Researcher: The target is a DNA-binding MurR/RpiR family transcriptional regulator from Rhizobium: MTMKRQISVIQPKNLRDLKNMIAARVVIFNGQSERVIRIALEKPELIAFGTLQSIATECSVAPTTIVRVARLAGFENFADFKAMYRLHLRTIGSGAESPRPSPTSIF

The starting binder is a nanobody: EVQLVESGGGVVQPGGSLRLSCAASGFTFSDYILYWYRQAAGIERELIAAITLEGNAFYVDSVKGRFTISRDNSENTMYLQMNSLRAEDTGLYYCARQRVLIGDIDVPLEPLSWGQGTLVTVSS

The predicted pose of the binder on its target:
């Protein structure tokens, strides 16, 4: 079993890189996964502040689909995927950097 | 057996150029998206460029306009042309492959296959 997840080392640095990877079709989402990523790009606050369950409900998919989307987007887990979205929103909302980028996952 | 062999690294001065190669065997090369990654000392491996089956390319901002990824399916080889090299480009360069994944197909996400890397040193 090769459970070493090298996907974690290809993580997009920011939302723009993720968008560009999708536009170039380096990463392809289809069906339910496409619905999730489309909504996530339209409403980044959903990923940044939602829970796995609330996001799944909003997208009308199973929670496992959200985890799969995060992995397809190059993140090891949902927490890392969410962290990129939270950083993105804090960067555009507060100028340079958020004073609390990672530890606010309770929201 | 899947093999990816990087070559073409070396020592160059700032502003110089290098062309890296990634020779592949053991799989149907034309069915895969291909990637270049680099790893500087003490830093996690980072994606720098990708090329699709149809030749569409993605670059991170730090290399856009200076690096060109390409593939030759008849030679099972991917290339990275690196121009205007800078000190921060120093590192181990790896190629990797990934099958085109369609998110609704229940295909396991396999770890990326890494080569051994080729060292690029940009020094004055």

How does it sit on the target?

Modeller: It has no reliable placement, so its contacts are unknown. The structures and binding effects described here, however plausible, are computed rather than measured. Numbering is sequential along each chain, without an antibody scheme. Each mutant is built on and compared with the reference, the best design so far.

Researcher: Does histidine in place of Asp104, with serine in place of Leu112, both in the binder's CDR3 loop, make it bind better?

Modeller: No, it is predicted to bind worse. Its placement stays uncertain, so no contact explains why.

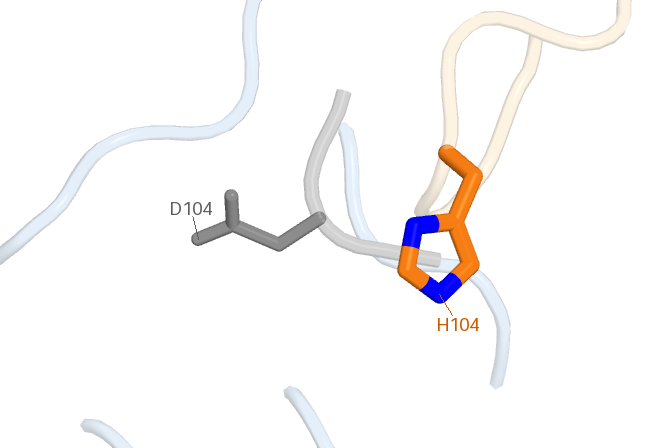
Histidine in place of Asp104, old side chain gray and new orange, with no target residue (otherwise blue) near enough to draw. These views use one predicted model apiece and draw its polar contacts as dashes; the discussion ignores those that don't recur across predictions.

Researcher: True or false: with leucine in place of Phe58 in CDR2 and isoleucine in place of Leu112, the mutant binds less tightly than the reference.

Modeller: False; predicted binding is roughly equal. Leu58 rests against target Phe107 and Ile112 against target Val9. Both changes preserve hydrophobic character, which may explain the tie. Neither is kept.

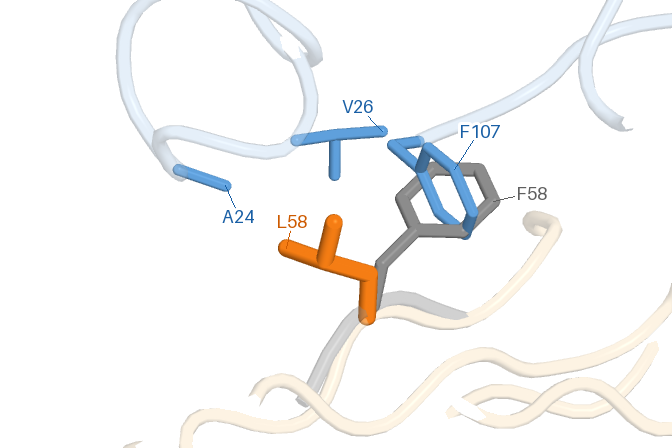
Leucine in place of Phe58, with target Ala24, Val26 and Phe107.

Researcher: How do threonine in place of Ala57 in CDR2 and aspartate in place of Leu112 affect the thermodynamic favourability of binding?

Modeller: It is predicted to go down. Without a dependable structure, the cause is unclear.

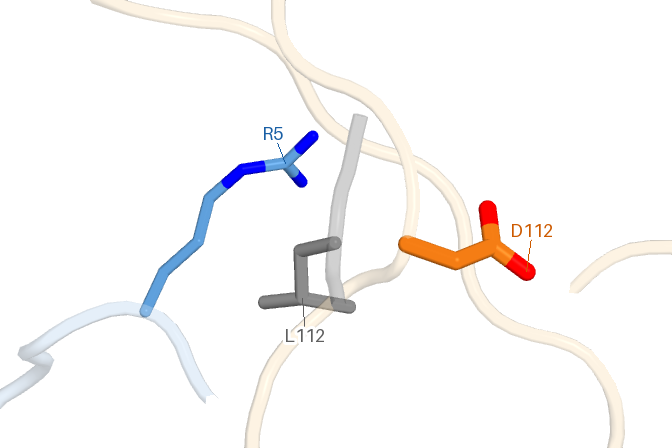
Aspartate in place of Leu112, with target Arg5.

Researcher: Is valine in place of Ala50, in CDR2, a gain-of-affinity change?

Modeller: No, it reduces predicted affinity. Valine adds branched bulk, but there is no settled interface in which to check for crowding.

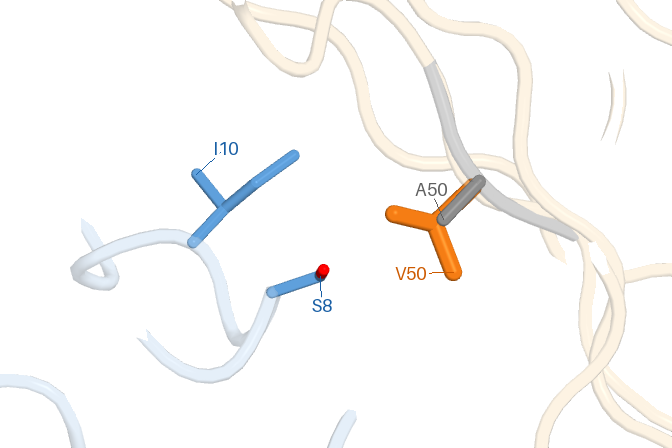
Valine in place of Ala50, with target Ser8 and Ile10.

Researcher: Could leucine in place of Val100 and methionine in place of Asp106, both in CDR3, weaken the interaction?

Modeller: Yes, they are expected to. The loop becomes greasier and still finds no clear seat on the target.

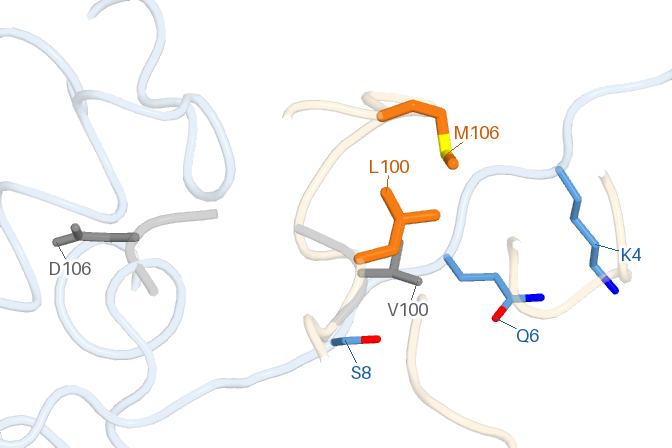
Leucine in place of Val100 and methionine in place of Asp106, with target Lys4, Gln6 and Ser8.

Researcher: Does aspartate in place of both Ile105 and Leu112, in CDR3, improve binding?

Modeller: No, modelled binding is worse. Two hydrophobic side chains become charged, but the complex is too uncertain to show which matters.

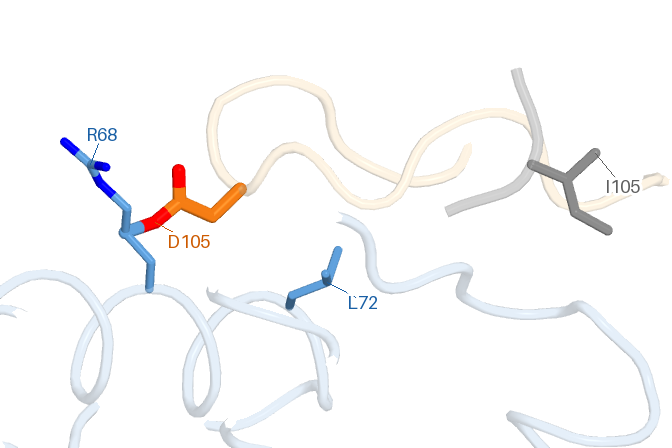
Aspartate in place of Ile105, with target Arg68 and Leu72.

Researcher: True or false: tryptophan in place of Phe58, with glutamine in place of Asp106, loosens binding.

Modeller: True, according to the prediction. With a larger ring and one less charge, the binder's position remains unresolved.

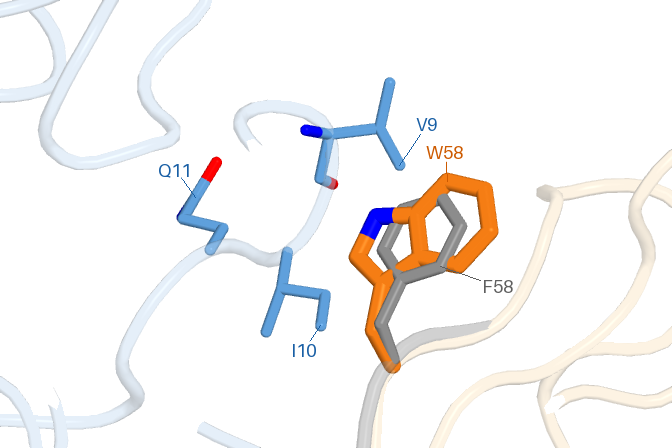
Tryptophan in place of Phe58, with target Val9, Ile10 and Gln11.

Researcher: How does the favourability of binding respond to serine in place of Thr52 in CDR2, with aspartate in place of Leu112?

Modeller: Computed favourability falls. No trustworthy contacts emerge, and the two effects cannot be separated.

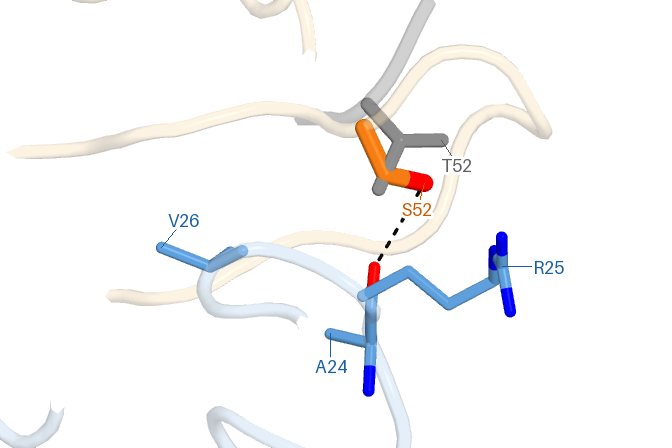
Serine in place of Thr52, with target Ala24, Arg25 and Val26.

Researcher: Is there an affinity gain from tryptophan in place of Asn56 in CDR2 and tyrosine in place of Gly103 in CDR3?

Modeller: No, predicted affinity drops. The added aromatic rings produce no well-defined interface.

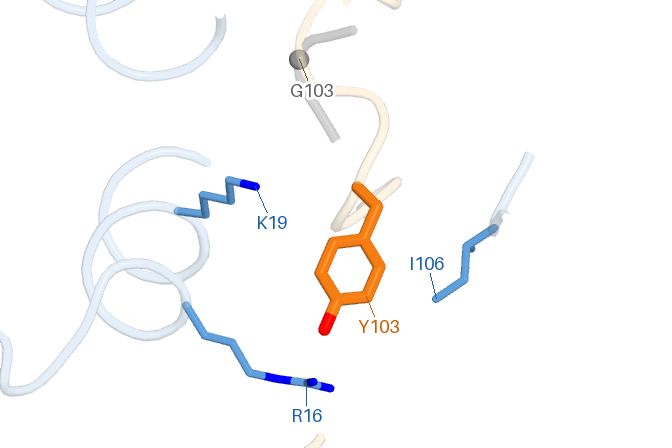
Tyrosine in place of Gly103, with target Arg16, Lys19 and Ile106.

Researcher: Could asparagine in place of Gly103, alone, weaken the interaction?

Modeller: Yes, weakening is predicted. The loop may need glycine's flexibility, though there are no reliable contacts to support that.

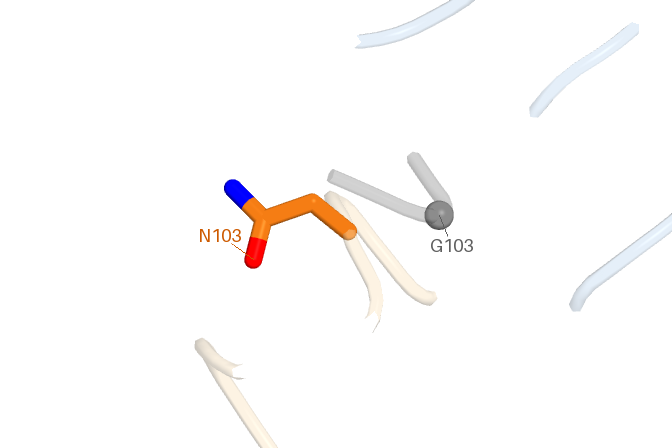
Asparagine in place of Gly103, with no target residue near enough to draw.

Researcher: Does valine in place of Tyr35 in CDR1, with aspartate in place of Ile105, make the starting design bind better?

Modeller: Yes, predicted binding goes up greatly, and this mutant becomes the reference. It has a defined placement, with Val35 against target Ile10 and Asp105 grazing target Arg68. The smaller valine may make room for that isoleucine, while aspartate may suit the arginine's positive charge. Neither change can take sole credit.

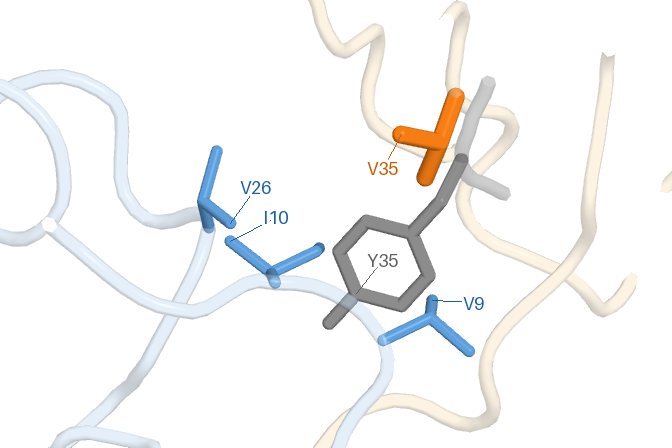
Valine in place of Tyr35, with target Val9, Ile10 and Val26.

Researcher: Take tyrosine in place of Gln98 and asparagine in place of Asp104, both in CDR3. What do the old residues touch?

Modeller: Gln98 lies along target Ser8, Val9 and Ile10, hydrogen bonding to the serine and the backbone of the other two. Asp104 has a hydrogen bond to target Ser33 and a backbone one to target Asn30.

Researcher: True or false: this mutant binds less tightly than the reference.

Modeller: True, as modelled. Tyr98 still meets target Val9 and Ile10 but makes no hydrogen bonds, and Asn104 only brushes target Arg68. Binder Leu101 also loses its backbone bond to target Ile28. The missing hydrogen bonds probably account for the decline.

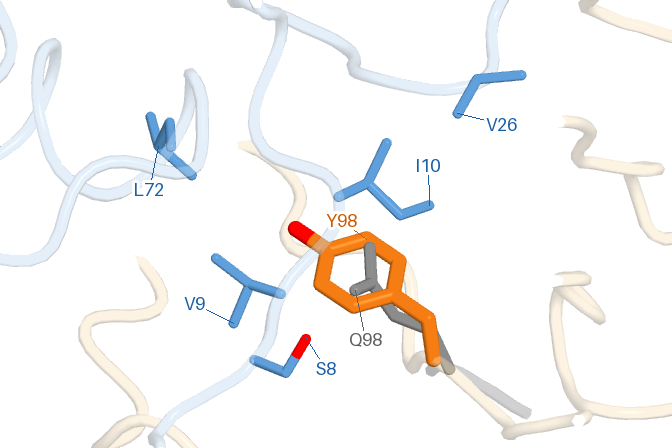
Tyrosine in place of Gln98, with target Ser8, Val9 and Ile10.

Researcher: In the reference's CDR3, Leu101 bonds backbone to backbone with target Ile28, and Asp105 skims target Arg68. How do aspartate in place of Leu101 and asparagine in place of Asp105 affect favourability?

Modeller: It falls steeply in the prediction, and the placement becomes unreliable. Moving the negative charge may disturb the loop, but those few contacts don't explain so large a loss.

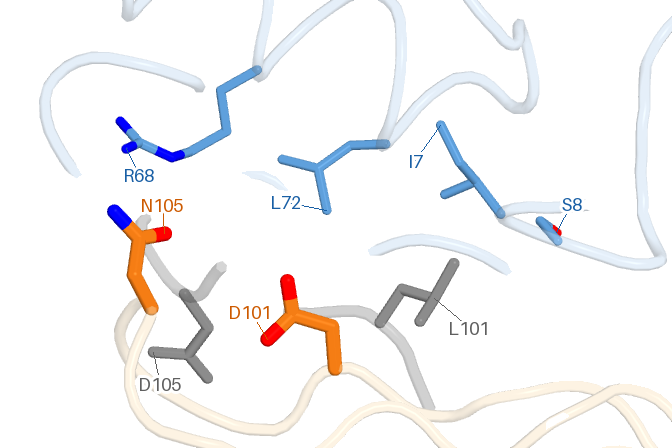
Aspartate in place of Leu101 and asparagine in place of Asp105, overlaid on the reference's placement, with target Ile7, Ser8, Arg68 and Leu72.

Researcher: Phe58 lies against target Asp17, Asn20 and Met21, and Leu101 has that backbone bond. Does lysine in place of Phe58, with valine in place of Leu101, gain affinity?

Modeller: No, predicted affinity drops sharply, leaving no credible docking. Lysine probably cannot replace the ring's broad packing surface, though valine may contribute too.

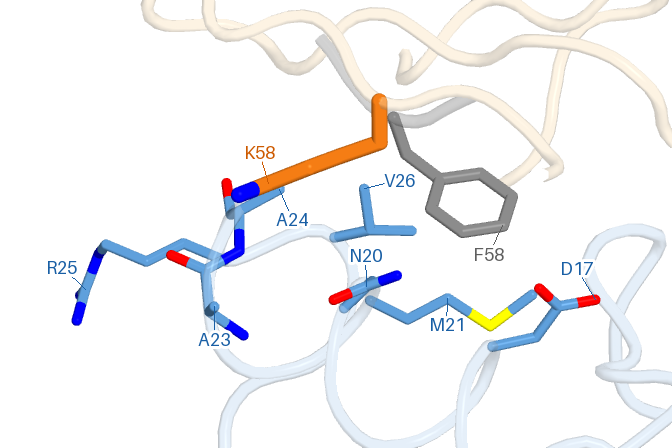
Lysine in place of Phe58, overlaid on the reference's placement, with target Asp17, Asn20 and Met21.

Researcher: Ala50 just reaches target Ile10 and Val26. Could methionine in place of both Ala50 and that same Phe58 weaken the interaction?

Modeller: Yes, it is expected to weaken greatly. Met50 presses on both those target residues, while Met58 retains only target Met21. The binder shifts, gaining contacts that include a salt bridge from its Asp61 to target Lys13, but its Val35 and Tyr37 lose hold of target Ile10 and Val9. Bulk at 50, the missing ring, or both may displace it.

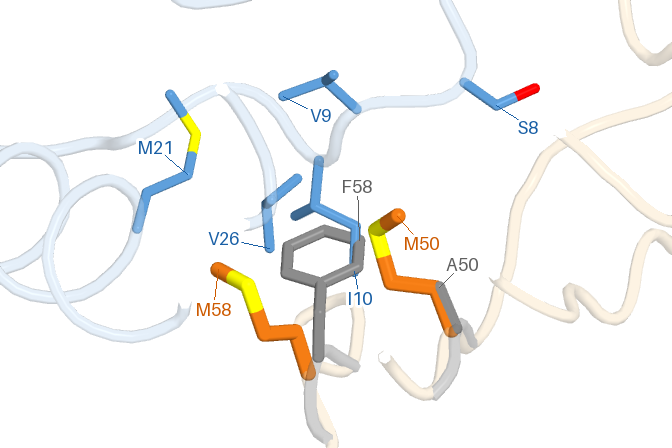
Methionine in place of Ala50 and Phe58, with target Val9, Ile10, Met21 and Val26.

Researcher: Thr52 rests on target Val26. Does serine in place of Thr52, alone, improve binding?

Modeller: Yes, predicted binding rises greatly, making this the reference. Ser52 hydrogen bonds to the backbone of target Ala24 and, along with binder Glu54, packs against target Arg25. Binder Asp104 settles against target Arg68. Dropping a methyl group may allow a closer fit, outweighing the hydrogen bonds lost from binder Asn56 to target Ala24 and from binder Leu101 and Gly103 to target Ile28. The earlier mutant with this serine also carried Asp112 and lacked Val35 and Asp105, so context seems to matter.

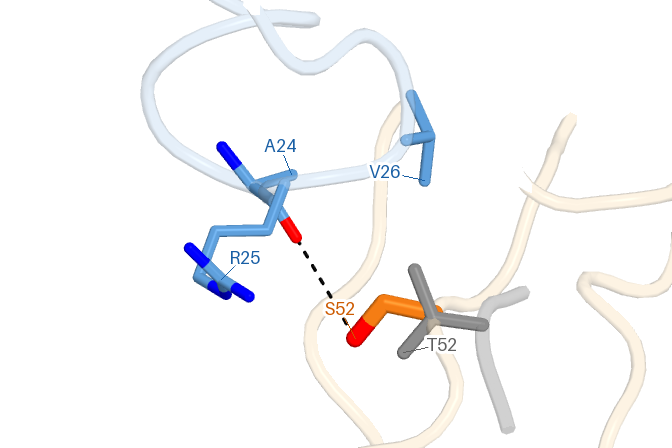
Serine in place of Thr52, with target Ala24, Arg25 and Val26.

Researcher: Ile33, in CDR1, touches target Val26. True or false: leucine in place of Ile33 loosens binding.

Modeller: True, computed binding is weaker. Leu33 reaches target Ile10 and Val26, and CDR3 gains contacts with target Ile28. However, binder Glu46 loses its salt bridge to target Lys13, and Ser52 and Glu54 stop packing against target Arg25. The different branching may nudge the binder away from more valuable contacts.

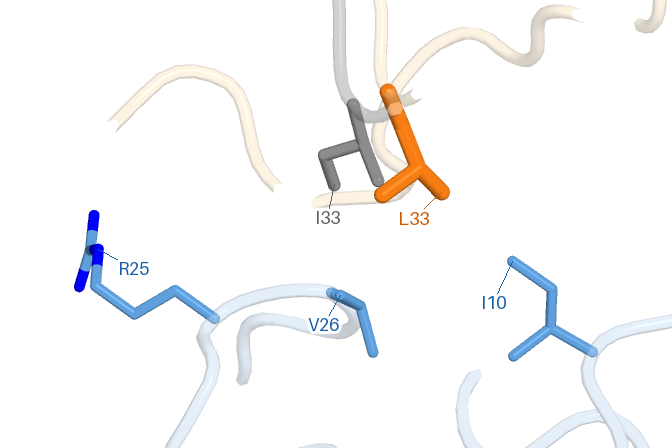
Leucine in place of Ile33, with target Ile10, Arg25 and Val26.

Researcher: How is favourability affected by asparagine in place of Phe58, whose ring covers target Asp17, Asn20 and Met21?

Modeller: It is predicted to fall a long way, and no dependable placement remains. This single change suggests that a small polar side chain cannot supply the packing needed there.

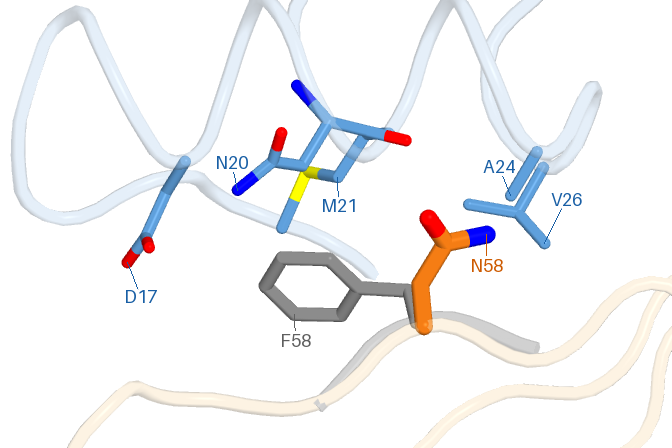
Asparagine in place of Phe58, overlaid on the reference's placement, with target Asp17, Asn20 and Met21.

Researcher: Which design is best overall?

Modeller: The one carrying Val35, Ser52 and Asp105, predicted to bind far better than the start, with moderate confidence in its interface: EVQLVESGGGVVQPGGSLRLSCAASGFTFSDYILVWYRQAAGIERELIAAISLEGNAFYVDSVKGRFTISRDNSENTMYLQMNSLRAEDTGLYYCARQRVLIGDDDVPLEPLSWGQGTLVTVSS

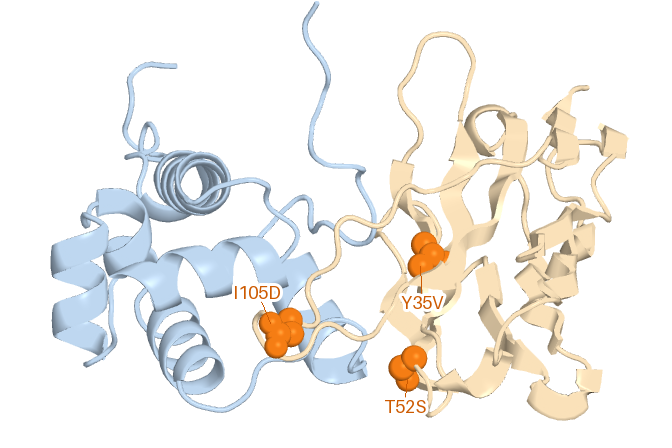
The final complex, target pale blue and binder pale orange, with side chains that differ from the start as orange spheres.

Researcher: What does this target want from a binder?

Modeller: The predictions favor closely fitted hydrophobic packing: binder Val35 and Leu47 on target Ile10, Ile33 and Ala50 on target Val26, Tyr37 on target Val9, and Leu112 on target Ile7. They favor glutamine at binder position 98 beside target Val9 and Ile10, a small hydrogen-bonding serine at 52, and phenylalanine at 58 against the target helix bearing Met21. Around these, binder Glu46, Glu54, Asp61 and Asp104 form salt bridges with target Lys13, Arg25, Arg16 and Arg68, respectively.

They argue against enlarging binder Ala50, altering the branching of Ile33, or making position 58 small and polar. Tyrosine at 98, replacements for Leu101 and polar residues at 112 also look unfavourable, though that evidence comes only from paired changes.